# Nanobody design against a molluscan DUF985 domain-containing protein

The target was a DUF985 domain-containing protein from Mollusca, possibly a single domain of it.

Target sequence: MSAEDREVFKKILNLEPHPEGNLFAIKWIGDRKVNFVEKTQHDGPRNVGSSINTLLTTPDFISWHRVLSDEIYFWHSGGVMKVHFIGKDGRHEFQILGDVLKNNAAQYQVVIPHDVWYAAEVIEGEHVLFSAVVMPGFEFKDWIAGDRGAMIAEFPQHRDLITRLTKNSV

Starting nanobody, numbered sequentially along the chain: QVQLVESGGGLVRTGGSLRLSCAASGSISRILNTKWYRQAPGLQREWIATIFYFGFVMYASSVEGRFTGSRENEETVYLYLNNLEPEDTAVYYCEVYVQKGNRRYWGQGTQVTVSS

Here is the predicted structure of the unmutated complex.
């Protein structure tokens, strides 16, 4: 049962709820600091990188959000996860994270460019166990939650997709 | 050798405020998360807050809105207790999870007493 497996993974991996919808545990925070050569929206130096172990279980989803830094998802086990992107031009694209031996469209790694809106959902199986690496290292001030109303106003052509993968702020 | 020290407890009146601190010393350099618990006499230890390195904080419903957690630096975390009530009387403990060695450390606790 998916709920029982979720609790087992929580204990084994020390997982905690993430605001975007998945469970996670911090694995690594690099101790060197870096600055960008180019101007960015970051407000100062960051750790060189960070990584988490993470679990997404149906019917939970990773809600629409944006991060100022680049990120890579790395598949480990379970089902298939669809990662959706909406670019500044309003174009919707997606990539599939999963076992390349079982799904022709799947990739073991999905790269998430900085400053793109993205969301994720499990489309096959009951859960996906994966890692996420953020470069330079993640800080919560670099994470921007997608507001349902604001995102629909900006991308009305994606109303259904945005509604399905956002949480109502009740 | 790693030492974990809670401080900032004391006696306050109902409606008062305190700032608890959890500070790590020794050779560890990075706390990945800090959990605050409290335990009143005769009761089970209750989780009240988790402060993550990333700057995100989770709260138990019993304290949300009244307590605020923050990370001050790599080695120190604060818990601000506001609008205290007699039911908040307890020994408050911090547990830190550190990156080096993937180890957990507990403090000895700090007493908070809220008088009516």
């Amino acid at each position: 049962m998916s709920a029982e497996d979720r609790e087992v993974f929580k204990k084994i991996l020390n997982l905690e709820p993430h605001p975007e919808g998945n469970l996670f545990a911090i694995k690594w925070i690099g101790d060197r600091k870096v600055n960008f050569v180019e101007k960015t929206q970051h407000d100062g130096p960051r750790n060189v990188g960070s990584s988490i172990n993470t679990l997404l279980t149906t019917p939970d989803f990773i809600s629409w959000h944006r991060v100022l830094s680049d990120e890579i998802y790395f598949w480990h086990s379970g089902g298939v996860m669809k990662v959706h992107f909406i670019g500044k031009d309003g174009r919707h694209e997606f990539q599939i994270l999963g076992d390349v031996l079982k799904n022709n469209a799947a990739q073991y790694q999905v790269v998430i460019p900085h400053d793109v809106w993205y969301a994720a959902e499990v489309i096959e199986g009951e859960h996906v166990l994966f890692s996420a690496v953020v470069m330079p290292g993640f800080e919560f001030k670099d994470w921007i939650a997608g507001d349902r109303g604001a995102m629909i106003a900006e991308f009305p052509q994606h109303r259904d997709l945005i509604t399905r993968l956002t949480k109502n702020s009740v | 050798q790693v030492q974990l020290v809670e401080s900032g407890g004391g006696l306050v009146r109902t409606g008062g405020s305190l700032r608890l601190s959890c500070a790590a010393s020794g050779s560890i350099s990075r706390i990945l998360n800090t959990k605050w618990y409290r335990q009143a006499p005769g009761l089970q230890r209750e989780w009240i807050a988790t402060i993550f390195y990333f700057g995100f904080v989770m709260y138990a419903s019993s304290v949300e809105g009244r307590f605020t957690g923050s990370r001050e630096n790599e080695e120190t975390v604060y818990l601000y207790l506001n609008n205290l009530e007699p039911e908040d009387t307890a020994v408050y403990y911090c547990e830190v999870y550190v990156q080096k060695g993937n180890r957990r450390y507990w403090g000895q606790g700090t007493q908070v007493t809220v008088s009516s």

All structures and outcomes here were predicted by computation, and none was measured.

## 1. R30I

R30I, in the nanobody's CDR1, raised predicted affinity, and the mutant became the template. Arginine had lain against target I29 and D31 and hydrogen-bonded to the I29 backbone. Isoleucine kept both neighbours without the bond, so a compact hydrophobic group may suit this spot better than a long, flexible one. Elsewhere, nanobody framework residue E74 gained a salt bridge to target K33, which may also have helped, while nanobody L32 and R104 lost contact with target I26 and N14, respectively.

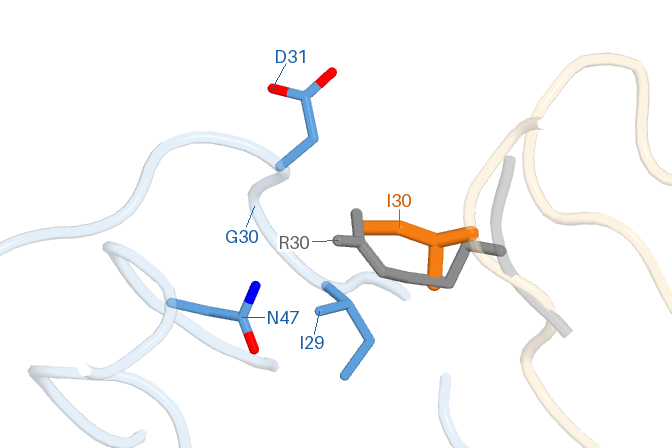
R30I beside target I29, G30, D31 and N47, with the old side chain gray, the new one orange and target residues blue. Throughout, dashed lines are the polar contacts of just the one model drawn; the text goes by what most predictions agree on, which may be fewer bonds.

## 2. F56M and M58R

With F56M and M58R in CDR2, the modelled interaction got stronger, and both mutations entered the template. Methionine at 56 covered the same target residues as phenylalanine: P19, F24 and F140. Arginine at 58 kept the old contact with target P17 and added a salt bridge to target E16. That charge pair was a plausible source of the gain, although neither mutation was tested alone.

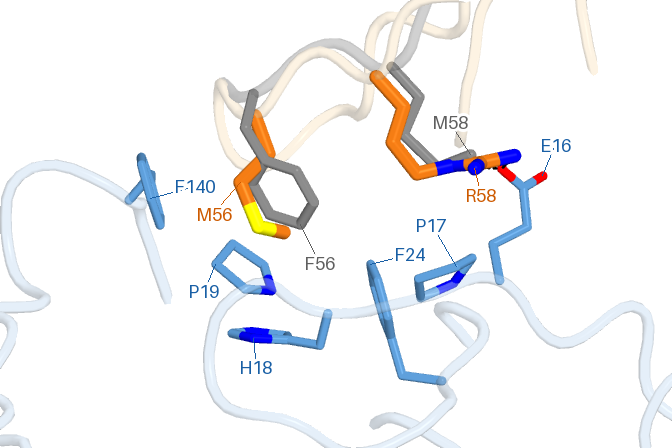
F56M and M58R with target E16, P17, H18, P19, F24 and F140.

## 3. M56F and R58K

Predicted affinity fell with M56F and R58K, so the template was kept. The restored phenylalanine met the same target residues as methionine. Lysine still touched target P17 but formed no salt bridge with E16. Positive charge alone was apparently not enough for that bridge, perhaps because it needs arginine's longer reach and broader charged tip.

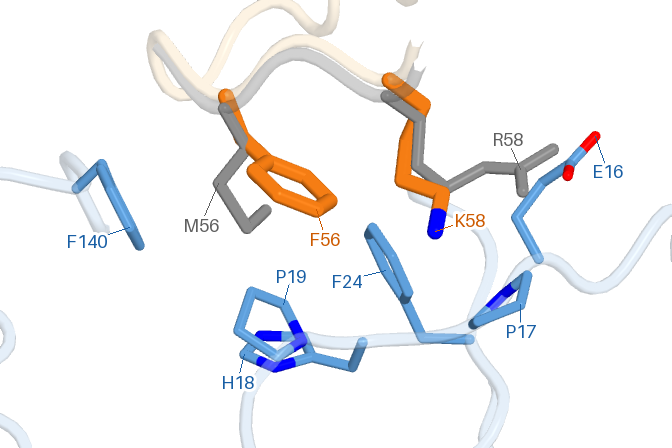
M56F and R58K near target E16, P17, H18, P19, F24 and F140.

## 4. Y53S and G55E

The CDR2 pair Y53S and G55E weakened the modelled interaction and was dropped. Tyrosine had rested against target I29 and N47 and hydrogen-bonded to N47, whereas serine only grazed target I26 and I29. Glutamate replaced a glycine that had brushed target F140, bringing a negative charge close to target E139. Lost packing and repulsion could each have contributed. New contacts from nanobody L32 to target I29 and nanobody T50 to target E16 did not compensate.

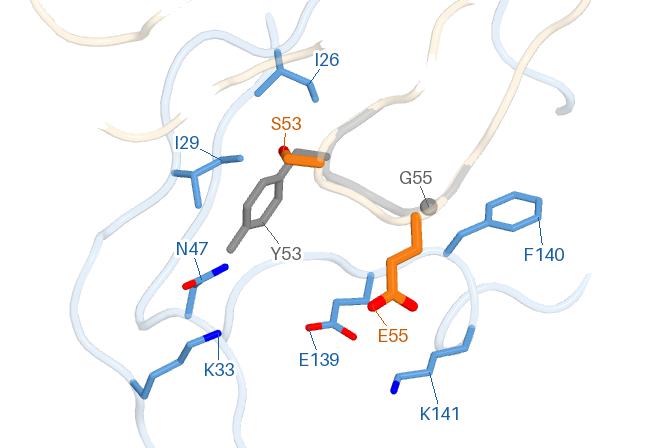
Y53S and G55E with target I26, I29, K33, N47, E139, F140 and K141.

## 5. F52W and G55R

F52W and G55R, both in CDR2, strengthened the modelled interaction and were carried forward. Tryptophan sat against target E16, F24 and I26, as phenylalanine had, and arginine only skimmed target F140, like glycine. The contacts therefore did not explain the gain. The larger ring may have covered its patch more fully, or the positive charge may have suited nearby target E139.

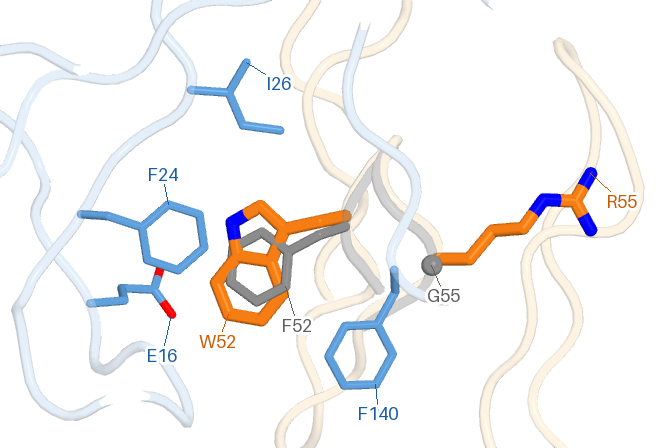
F52W and G55R alongside target E16, F24, I26 and F140.

## 6. K100R

K100R, in CDR3, left predicted affinity essentially unchanged and was not adopted. Neither side chain made lasting contact with the target, so this exchange of positive residues probably had little to act on.

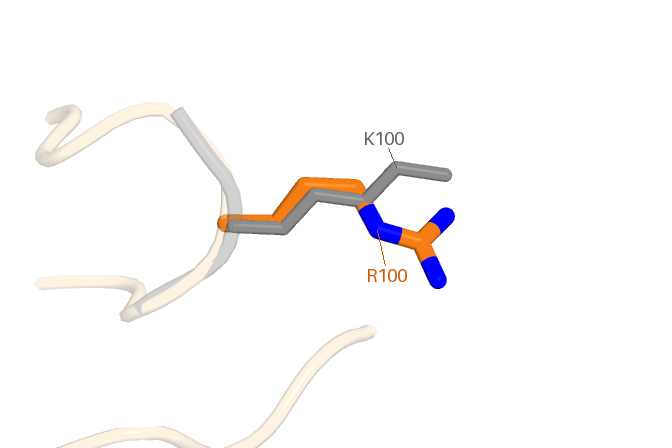
K100R, with no target residue close enough to be drawn.

## 7. F54L

F54L, in CDR2, made the modelled interaction much weaker, and the template stood. Phenylalanine had nestled among target I26, I29, S50, I52 and F138, with a backbone-to-backbone hydrogen bond to target F140. Leucine preserved that bond and the contacts with I26 and F138 but lost the rest. It was still hydrophobic, which suggested that this site needed the size and flat shape of the ring.

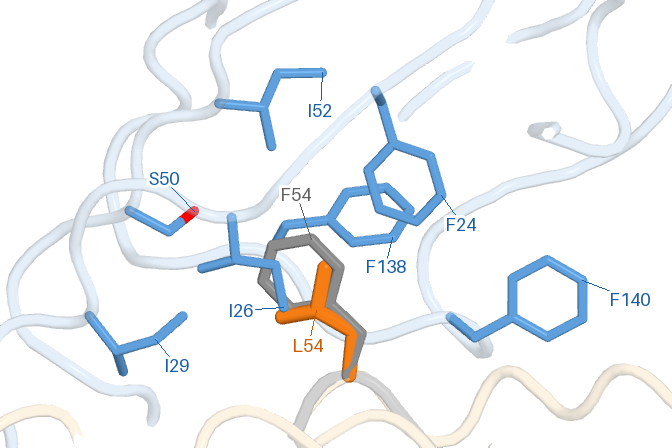
F54L among target F24, I26, I29, S50, I52, F138 and F140.

## 8. Y53S

On its own, Y53S lowered predicted affinity and was set aside. Serine lost the hydrogen bond to target N47 and made only glancing contact with target I26, I29 and E139. Neighbouring nanobody F54 also came away from target I29, S50 and I52, hinting that the tyrosine helped to seat it. A new salt bridge between nanobody R55 and target E139 did not make up the difference.

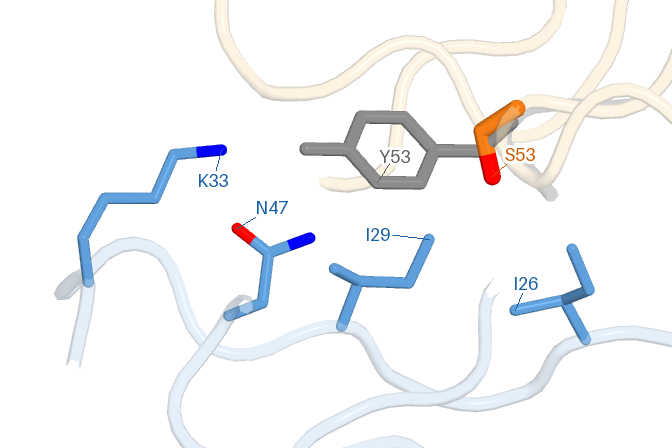
Y53S with target I26, I29, K33 and N47.

## 9. F54R and Q99I

Predicted affinity fell sharply with F54R and the CDR3 mutation Q99I, and neither was kept. The mutant could not be placed reliably on the target, so its contacts were unknown. In the template, F54 filled a largely hydrophobic site, likely a poor home for a charge. Nanobody Q99 lay against target W28 and hydrogen-bonded to the target I29 backbone, which an isoleucine side chain cannot do.

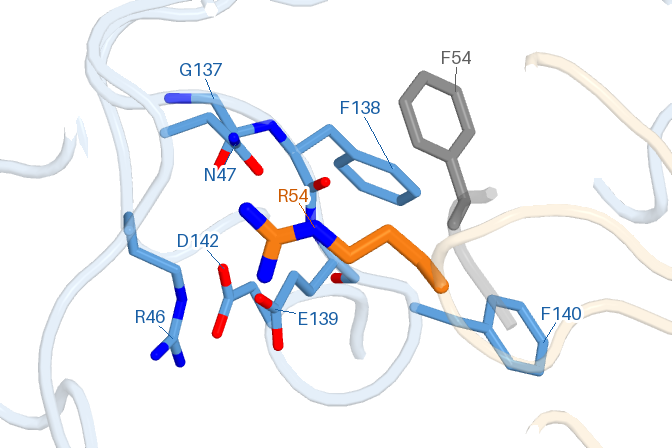
F54R, with the mutant laid onto the template's pose, near target R46, N47, G137, F138, E139, F140 and D142.

## 10. Y53D

The modelled interaction became far weaker with Y53D, which was discarded. Aspartate gave up tyrosine's contacts with target I29 and N47, instead touching target F140 and hydrogen-bonding to its backbone. Nanobody F54 lost target I26, I29 and S50, while nanobody R55 met target K141. The loop appeared to have shifted, at the expense of its hydrophobic packing.

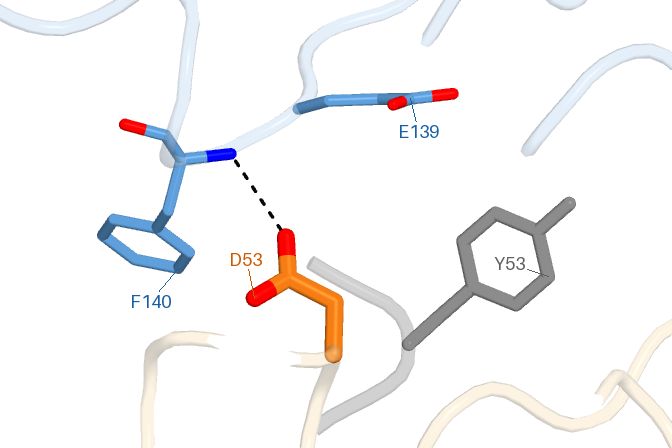
Y53D near target E139 and F140, with the template laid onto the mutant's pose.

## 11. R55L and R58T

R55L with R58T brought a large fall in predicted affinity, leaving the template in place. Leucine at 55 had no stable partner, where arginine had lightly touched target F140. Threonine at 58 hydrogen-bonded to target E16 but lost the salt bridge and the contact with target P17. Removing positive charge near acidic target residues was a likely cause, though the two mutations could not be separated.

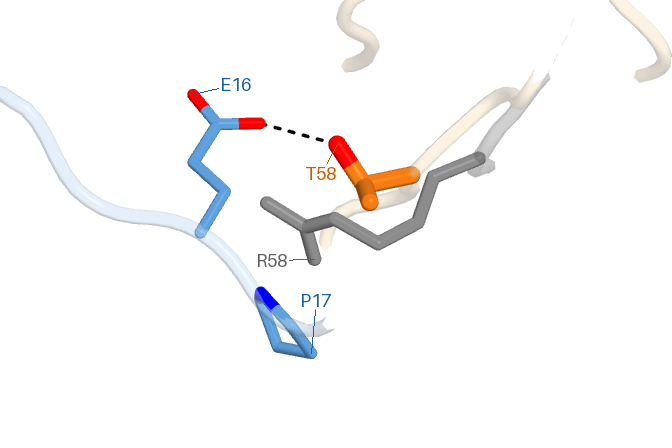
R58T beside target E16 and P17.

## 12. F54I and Q99V

Together, F54I and Q99V greatly weakened the modelled interaction and were not retained. Like leucine, isoleucine at 54 kept target I26, F138 and the backbone bond to F140, but missed I29, S50 and I52. Valine at 99 lost both target W28 and the bond to the I29 backbone. The result was consistent with a need for the ring at 54, but the share due to Q99V remained unknown.

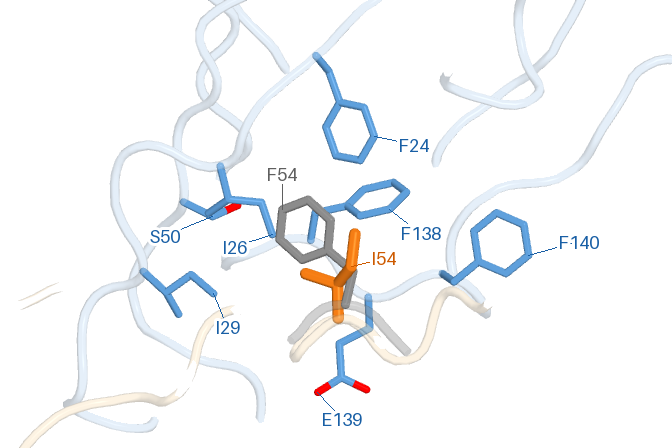
F54I among target F24, I26, I29, S50, F138, E139 and F140.

## 13. Y53I

Y53I cut predicted affinity steeply, and the template was unchanged. Isoleucine still leaned on target I29 but lost both the packing and the hydrogen bond with target N47. Hydrophobic contact alone seemed insufficient here, although the contacts did not show why isoleucine fared worse than serine.

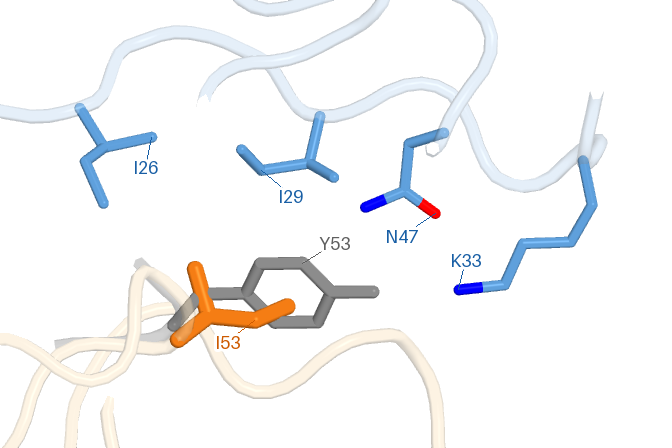
Y53I with target I26, I29, K33 and N47.

## 14. K35N and M56T

For K35N in CDR1 with M56T, the modelled interaction was much weaker, and both were dropped. No dependable binding position emerged. In the template, K35 formed a salt bridge with target E16, and M56 spanned target H18, P19, F24 and F140. Neutral asparagine cannot form that bridge, and threonine was probably too short to cover the patch, so either could have been responsible.

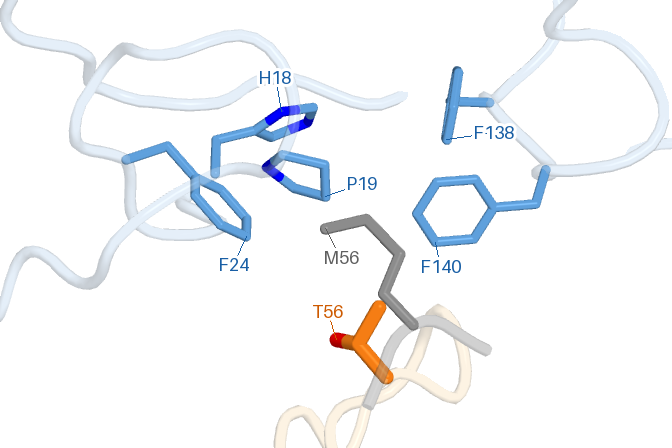
M56T near target H18, P19, F24, F138 and F140.

## 15. W52F and R58F

Predicted affinity fell with W52F and R58F, and the template was retained. Phenylalanine at 52 touched the same target residues as tryptophan. At 58, the new ring lay against target P17, P19 and F24, but the salt bridge to E16 was gone. The wider hydrophobic contact apparently did not offset the lost charge pair, the smaller ring at 52, or both.

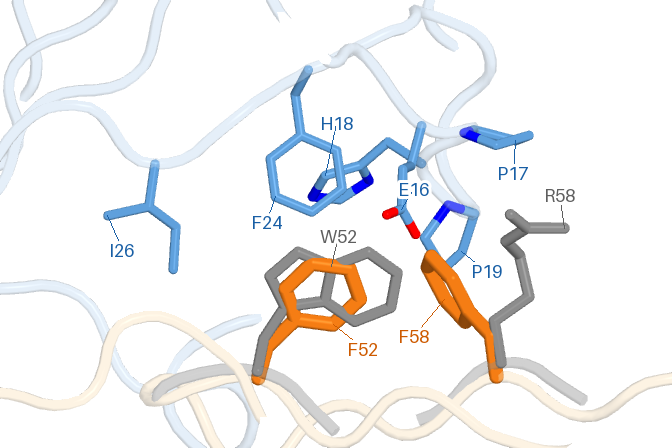
W52F and R58F with target E16, P17, H18, P19, F24 and I26.

## Final design

The best design was mutant 5, carrying R30I, F52W, G55R, F56M and M58R. Its predicted affinity was far higher than that of the starting nanobody, and its interface was modelled with moderate confidence.

Final sequence: QVQLVESGGGLVRTGGSLRLSCAASGSISIILNTKWYRQAPGLQREWIATIWYFRMVRYASSVEGRFTGSRENEETVYLYLNNLEPEDTAVYYCEVYVQKGNRRYWGQGTQVTVSS

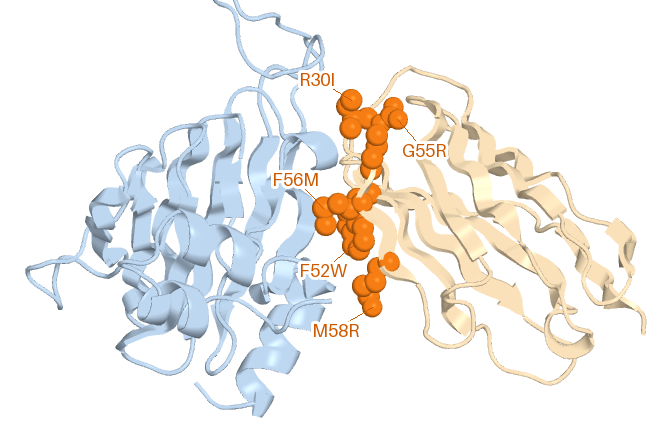
The final complex, with the target pale blue, the nanobody pale orange and side chains that differ from the start as orange spheres.

## What the predictions favored

CDR2 carried most of the interface. The clearest preferences were for phenylalanine at nanobody position 54, filling the site around target I26, I29, I52 and F138, and tyrosine at 53, bridging target I29 and N47. Isoleucine was favored over arginine at 30, against target I29 and D31.

Evidence from paired mutations also favored positive side chains able to reach target E16, namely nanobody K35 and R58, along with hydrophobic W52 and M56 against target F24. Nanobody R55 came with a gain but had no firm contact. Nanobody Q99 bonded to the target I29 backbone and E74 paired with target K33, though neither was tested alone.

The predictions argued against replacing the rings at 53 and 54 with smaller or charged residues. More tentatively, they disfavored giving up the salt bridges to target E16, shortening nanobody M56, or placing a negative charge near target E139.